# Designing a minibinder against an IPExxxVDY family protein

The target is an IPExxxVDY family protein from Bacteroidota, or possibly one domain of it.

Target sequence: MAKKLFLEGDFFEGYYLLGIVCGQPDYRLTHFINQNCGLNLKKYKNFSPQQEAASGFSWFHYPDEKRRTQYYFMQNKNGEKVILASLRKFDYLLLIYGNAFKGFLEELLADLRKTPYVVAVFELDLNKLKMGALFIEKNELHALEQLGRQNI

Starting binder sequence: EEEDELEIVRRIKIEYRNSLRDDDDDDDDDDDEAYERKIKRLMKAFRKVVPVSDDVTDIIIRRLKKRRKYKLSPKFLIILAVRLYRKLQSQ

In silico complex, binder last:
Amino acid sequence: MAKKLFLEGDFFEGYYLLGIVCGQPDYRLTHFINQNCGLNLKKYKNFSPQQEAASGFSWFHYPDEKRRTQYYFMQNKNGEKVILASLRKFDYLLLIYGNAFKGFLEELLADLRKTPYVVAVFELDLNKLKMGALFIEKNELHALEQLGRQNI
Amino acid sequence: EEEDELEIVRRIKIEYRNSLRDDDDDDDDDDDEAYERKIKRLMKAFRKVVPVSDDVTDIIIRRLKKRRKYKLSPKFLIILAVRLYRKLQSQ
Repeated sequence: MAKKLFLEGDFFEGYYLLGIVCGQPDYRLTHFINQNCGLNLKKYKNFSPQQEAASGFSWFHYPDEKRRTQYYFMQNKNGEKVILASLRKFDYLLLIYGNAFKGFLEELLADLRKTPYVVAVFELDLNKLKMGALFIEKNELHALEQLGRQNI
Repeated sequence: EEEDELEIVRRIKIEYRNSLRDDDDDDDDDDDEAYERKIKRLMKAFRKVVPVSDDVTDIIIRRLKKRRKYKLSPKFLIILAVRLYRKLQSQ
């Protein structure tokens, strides 16, 4: 039997978005997240979803090859600039692409909520985000540009 | 996941860019037929890199067509196609 949901799946299938409230700097928070959640987020070039933002937003990536899961962790706010304005209350965003294990998201949420200085973590509904598809596209293209090409 | 996803995507991007040399104005249109032509060109490039059956090709094309309203770039459509293919391989 063909899996009906897979054949008719929506655009956001396999994507999850978490909003994180935490007042710590990105490098301290990612250190604690890596320890508490078993991730290996590493910093890459700042994310500039609009061409011009002089500084952009800090951006971290972890490709978990064993689970075929991609993690994209980033500032949502940098001064007056915000990546996703409707989500302004969150200091950080964690975008995830992958094949869900049974319970993996619940386990990740629990570990994030135990992470030092994290005030709150919420799973956000990508289907309700007006700019959700563009946000995902910009992240995937940003990752693609950094992982193999240096000079084009 | 024997070959890095990034490398597969890059090889398909090259084949896709080469195909554009023959059809320079068709992608300016913003209608359903232009989007379908883009997907077919993309899948032709995909198949030069990843040999897949006609049945798998049709599944991927159908899934990409459902995303027309998002106006996704060809680069991102290639990423989605590769991920769809890999998902079909793992069942």

Every structure and outcome described here comes from prediction, and none has been measured.

## 1. R63H/F76Y/R83L

The predicted effect of R63H/F76Y/R83L is strongly negative, leaving no reliable binding pose. In the starting design, our first baseline, binder Arg63 rests on target Leu7 and forms a salt bridge with Glu13. Binder Phe76 lies against target Phe11, Ile136, Glu137 and Glu140, while binder Arg83 hydrogen-bonds to target Tyr15, contacts Tyr97 and pairs with Glu140.

Histidine is shorter than arginine and usually neutral, tyrosine adds a hydroxyl, and leucine can make neither of Arg83's polar interactions. Any of these could contribute.

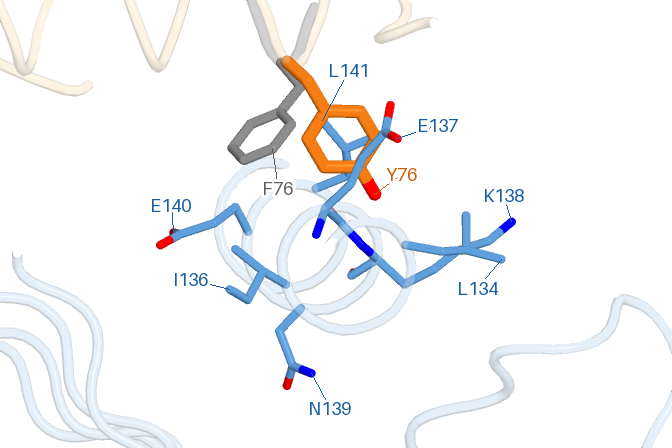
F76Y, overlaid on the baseline pose near target Ile136, Glu137 and Glu140, with the old side chain gray, the new one orange and target residues blue. Each close-up shows one of several predicted models, with close polar atoms joined by dashes; only those that persist from model to model count as bonds in the text.

## 2. E2N/L80Q

E2N/L80Q ranks lower than the baseline. Binder position 2, in the N-terminal loop, makes no consistent target contact as either residue. In helix 4, binder Leu80 only grazes target Phe11, whereas Gln80 packs against it. Binder Tyr70 also gains contact with target Phe12.

These contacts do not explain the decline. A polar amide may suit an aromatic neighbor poorly, but the mutations are not tested separately.

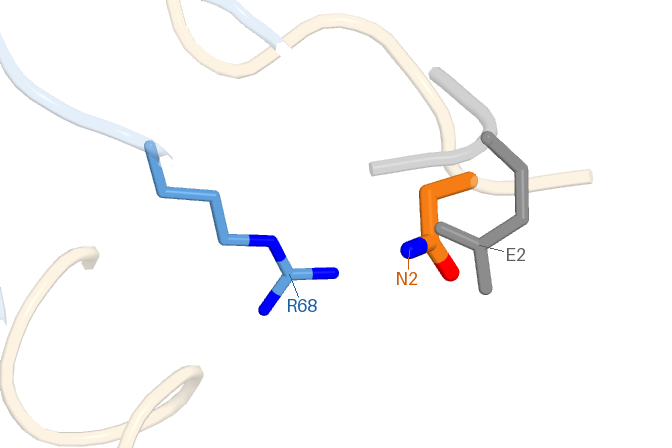
E2N, shown with target Arg68.

## 3. L6I/F76H

L6I/F76H is computed to be highly unfavorable, and the binder cannot be placed with confidence. In the baseline, Leu6 of helix 1 touches target Leu147. Isoleucine stays hydrophobic but branches closer to the backbone. In helix 4, histidine offers a smaller, more polar ring than Phe76 to target Phe11 and Ile136. Weaker packing there is a plausible cause, though L6I may share the blame.

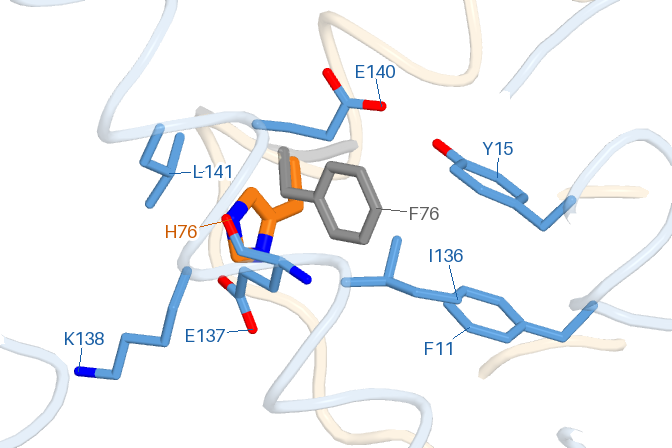
F76H, overlaid on the baseline pose among target Phe11, Ile136, Glu137 and Glu140.

## 4. Y70V/R83N

Y70V/R83N is far inferior by the score and yields no dependable pose. Valine lacks the broad ring that Tyr70, in binder helix 3, sets against target Phe11 and Ala133. Asparagine can hydrogen-bond, but it has neither Arg83's reach nor the charge to pair with target Glu140. Either loss could matter.

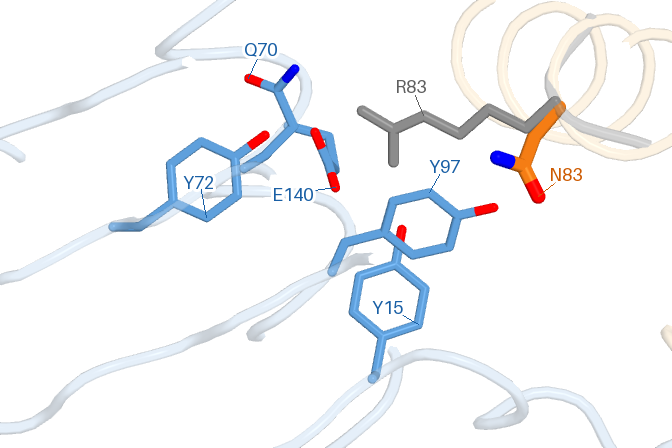
R83N, overlaid on the baseline pose beside target Tyr15, Tyr97 and Glu140.

## 5. R67E

R67E is predicted to be harmless, ranking about level with the baseline, which stays in place. Arg67, in binder helix 3, hydrogen-bonds to the backbone of target Asp10 and lies against Phe11. Glu67 keeps only the Phe11 contact, while binder Arg63 picks up backbone hydrogen bonds to target Gly9 and Asp10. That compensation may be why reversing the charge costs so little.

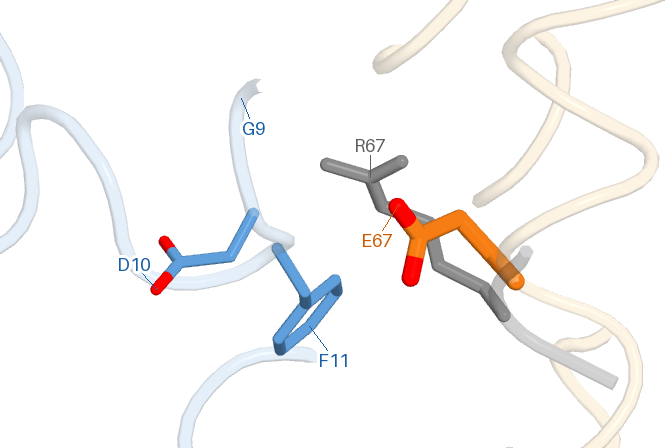
R67E beside target Gly9, Asp10 and Phe11.

## 6. V9I/R63K

The predicted effect of V9I/R63K is positive, and this mutant becomes the baseline. In binder helix 1, Ile9 meets target Leu144 as valine did, with an extra carbon that may improve the fit. Binder Lys63 preserves the salt bridge to target Glu13 but gives up arginine's contact with Leu7.

Farther away, binder Arg86 gains a salt bridge to target Glu65 and a backbone hydrogen bond with Arg68, although binder Glu5 now approaches the like-charged Glu65. Neither mutation can be credited alone.

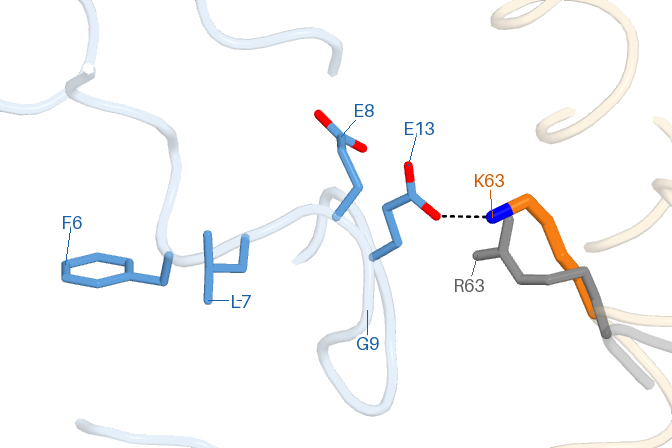
R63K near target Leu7, Gly9 and Glu13.

## 7. R83Q

R83Q ranks far lower, with no convincing pose. In the current baseline, binder Arg83 reaches from helix 4 to hydrogen-bond with target Tyr15 and Tyr72, makes both packing and backbone contact with Tyr97, and forms its salt bridge with Glu140.

Glutamine is polar but shorter and neutral. Since nothing else changes, this mutant isolates the importance of Arg83. The site probably needs its combination of length, positive charge and hydrogen-bond donors.

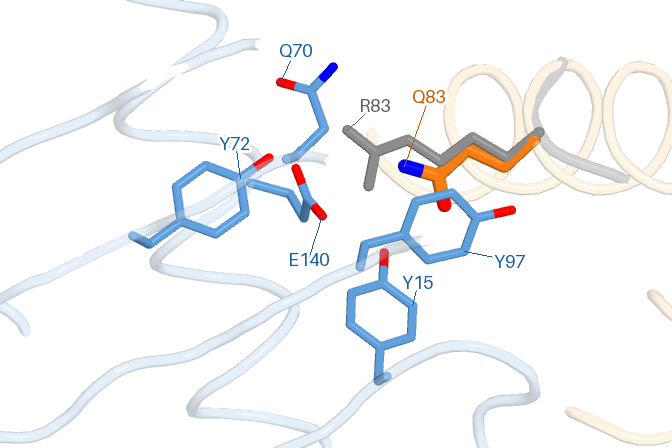
R83Q, overlaid on the baseline pose among target Tyr15, Tyr72, Tyr97 and Glu140.

## 8. R83N/K87Q

R83N/K87Q is predicted to be very harmful, and the pose is again uncertain. Binder Lys87, a helical turn beyond Arg83, lies against target Glu13 and Asn99 and forms a salt bridge with Glu13. The mutant therefore removes the positive charges facing target Glu13 and Glu140 from helix 4. Because replacing Arg83 alone is so damaging, this says little about Lys87 itself.

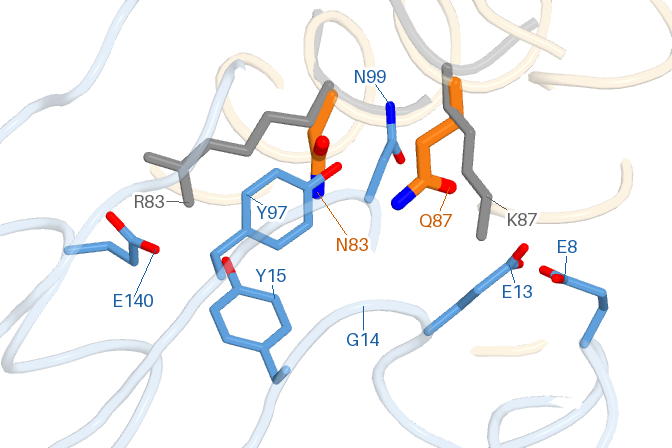
R83N/K87Q, overlaid on the baseline pose near target Glu13, Tyr15, Asn99 and Glu140.

## 9. R86Y

R86Y is inferior by the score. Arg86, in binder helix 4, pairs with target Glu65 and has packing and backbone contacts with target Arg68, despite their shared charge. Tyr86 loses the salt bridge and only brushes Arg68. The potential repulsion from Arg68 disappears, as does that between binder Glu5 and target Glu65, but the lost attractions apparently count for more.

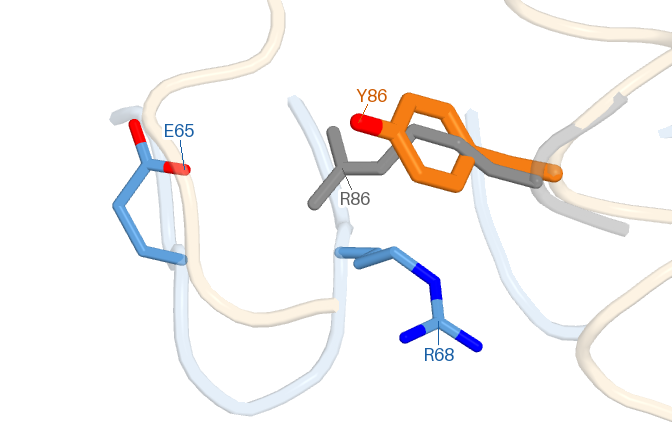
R86Y with target Glu65 and Arg68.

## 10. L72K/S73N

L72K/S73N is computed to be strongly unfavorable and gives no trustworthy pose. Both residues sit in the binder loop between helices 3 and 4. In the baseline, Leu72 makes only slight contact with target Glu137, while Ser73 hydrogen-bonds to it through both backbone and side chain. Asparagine may not reproduce that compact geometry, and lysine may unsettle the loop by replacing a hydrophobic residue. Their effects cannot be separated.

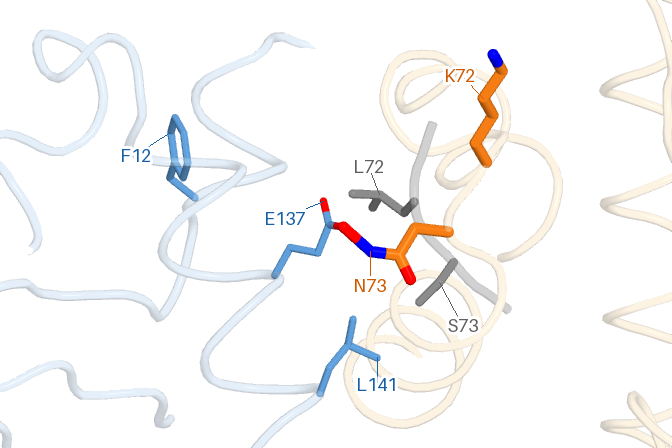
L72K/S73N near target Phe12, Glu137 and Leu141.

## 11. R67Y

R67Y is predicted to be helpful and is carried forward. Binder Arg67, which in the baseline hydrogen-bonds to the backbone of target Phe11, gives way to a ring that packs against that residue. Along helix 3, binder Ile59 gains contact with target Lys3 and Phe6, and binder Arg62 with target Leu7. Binder Arg86 loses its bonds to target Glu65 and Arg68.

Together with the neutral R67E result, this suggests that aromatic packing is more useful than charge at position 67.

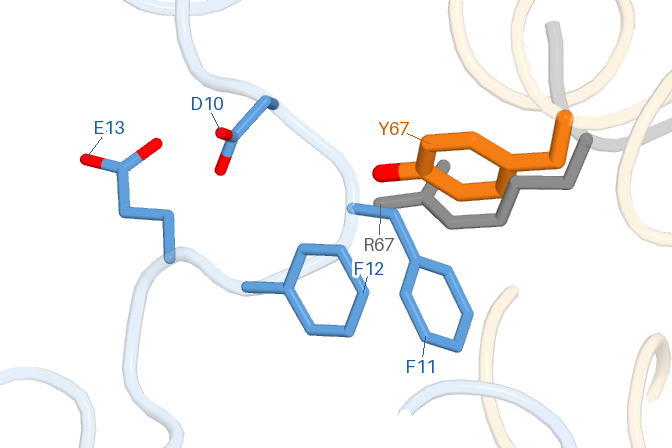
R67Y beside target Asp10, Phe11 and Phe12.

## 12. K63M/K87L

The predicted effect of K63M/K87L is sharply negative. In this baseline, binder Lys63 hydrogen-bonds to the backbone of target Phe6, Leu7 and Gly9. Methionine has a similar shape but cannot donate those bonds, and it makes no lasting contact. Binder Leu87 touches target Leu5 and Asn99 but loses lysine's salt bridge to Glu13 and its contact with Phe6.

Binder Ile59 and Leu84 also part from target Phe6, and a new contact between binder Lys75 and target Leu141 does not compensate. The lysines may jointly hold the target's N-terminal segment in place.

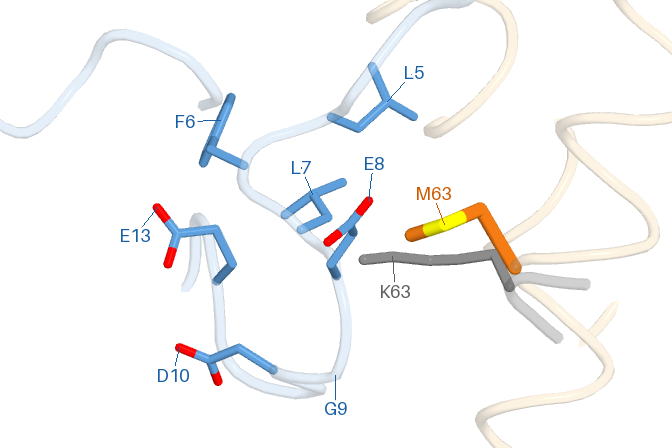
K63M beside target Phe6, Leu7 and Gly9.

## 13. D55E/I59V/L77I

D55E/I59V/L77I ranks higher and takes over as the baseline. In binder helix 3, Asp55's salt bridge to target Lys3 is replaced by Glu55 packing on Leu5. Binder Val59 likewise trades target Lys3 for Leu5, keeping Phe6 and Leu7. Position 77, in helix 4, has no persistent target contact before or after.

Binder Leu84 and Lys87 now meet target Leu7, and binder Arg86 regains target Glu65, while binder Arg62 and Lys63 shed some contacts. The target's N-terminal segment may be better seated, but no single mutation can claim the gain.

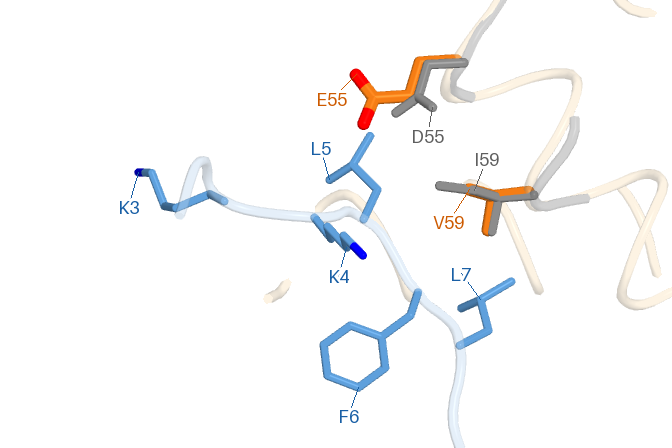
D55E/I59V alongside target Lys3, Leu5, Phe6 and Leu7.

## 14. R62N

R62N ranks about the same as the baseline and is not kept. Binder position 62, in helix 3, has no stable target contact as arginine or as asparagine, which probably explains why its length and charge make little difference.

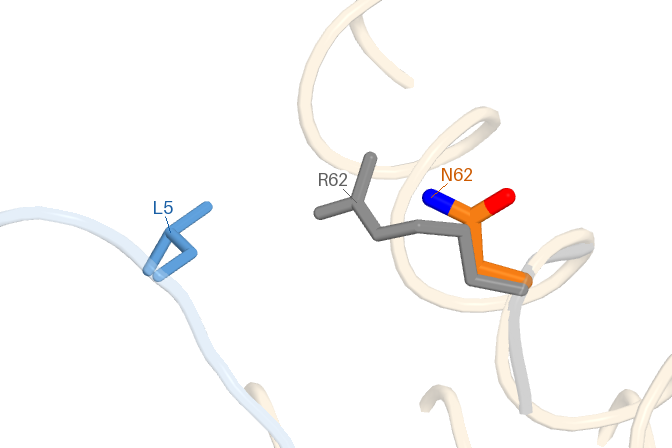
R62N, shown with target Leu5.

## 15. L6Y/R10H

L6Y/R10H is superior by the score, so both helix 1 mutations enter the baseline. Binder Leu6 touches only target Leu147. Tyr6 extends that packing to target Gln70, Ala143 and Leu144 and hydrogen-bonds to His61 and Gln70. Its ring and hydroxyl appear well matched to this partly nonpolar, partly polar site.

Binder Arg10 merely skims target Gly148 and Arg149, whereas His10 settles against Leu144 and Gly148 and hydrogen-bonds to their backbone. Binder Lys87 loses a backbone hydrogen bond to target Glu8. Both new residues add contacts, and their individual shares are unknown.

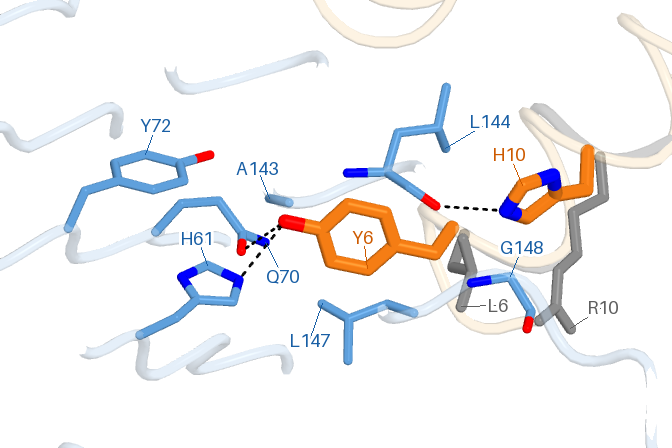
L6Y/R10H among target His61, Gln70, Leu144, Leu147 and Gly148.

## 16. L84M

The predicted effect of L84M is neutral, and the baseline keeps leucine. Either side chain at this position in binder helix 4 rests on target Leu7, so methionine seems to do the same hydrophobic job. An added contact between binder Tyr67 and target Asp10 brings no clear benefit.

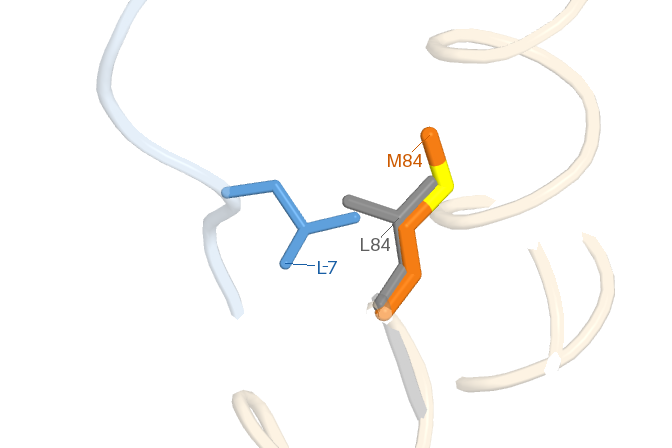
L84M beside target Leu7.

## 17. E55V/R83S

E55V/R83S ranks much lower and has no credible pose. Binder Glu55 lies against target Leu5, a contact that valine could in principle make. Serine, however, is uncharged and far too short to replace binder Arg83 among target Tyr15, Tyr72, Tyr97 and Glu140. Given the R83Q result, R83S is the likelier cause, though E55V is untested alone.

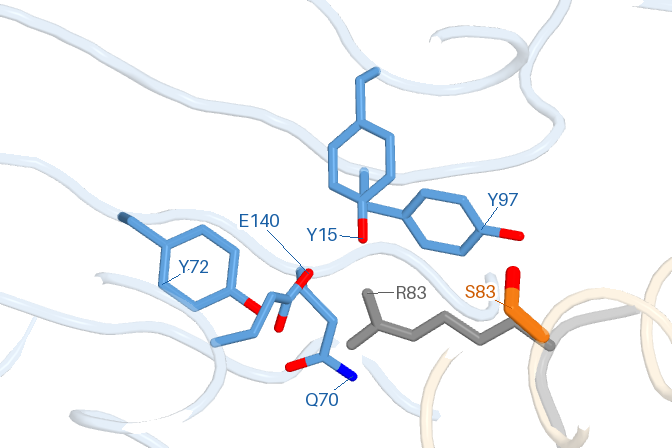
R83S, overlaid on the baseline pose among target Tyr15, Tyr72, Tyr97 and Glu140.

## The final design

The best design overall is mutant 15, carrying L6Y/V9I/R10H/D55E/I59V/R63K/R67Y/L77I. It ranks far higher than the starting design, and its interface is predicted with confidence.

Final binder sequence: EEEDEYEIIHRIKIEYRNSLRDDDDDDDDDDDEAYERKIKRLMKAFRKVVPVSDEVTDVIIRKLKKYRKYKLSPKFIIILAVRLYRKLQSQ

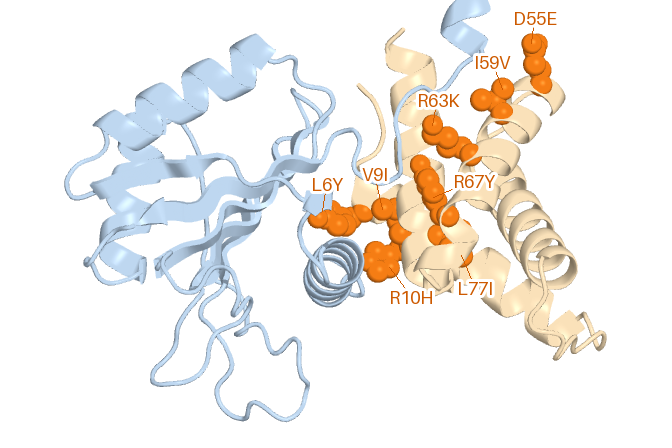
The whole final complex, with the target pale blue, the binder pale orange and the side chains that differ from the start as orange spheres.

## What this target wants from a binder

Above all, the predictions favor arginine at binder position 83, facing target Glu140, Tyr15, Tyr72 and Tyr97. Every mutant that replaces it loses a reliable pose. They also favor arginine over tyrosine at binder position 86, near target Glu65.

Around target Phe11, the favored binder residues are aromatic: Tyr67, Tyr70 and Phe76, supported by Leu72 and Leu80, with Ser73 hydrogen-bonding to target Glu137. Of these, only position 67 is tested alone.

Along the target's N-terminal segment, the best model uses binder Lys63 to bond to the backbone, with Glu55, Val59, Leu84 and Lys87 packing on target Leu5 or Leu7. Near target Leu144 and Leu147, it pairs the hydrophobic binder Ile9 with Tyr6 and His10, rings that both pack and hydrogen-bond.

The predictions argue against replacing Arg83, making binder Lys63 and Lys87 both hydrophobic, or changing Leu72 and Ser73 together to lysine and asparagine. Altering binder Tyr70 or Phe76 also looks risky, on evidence from combined mutations. Binder position 62 tolerates asparagine, and position 84 accepts methionine.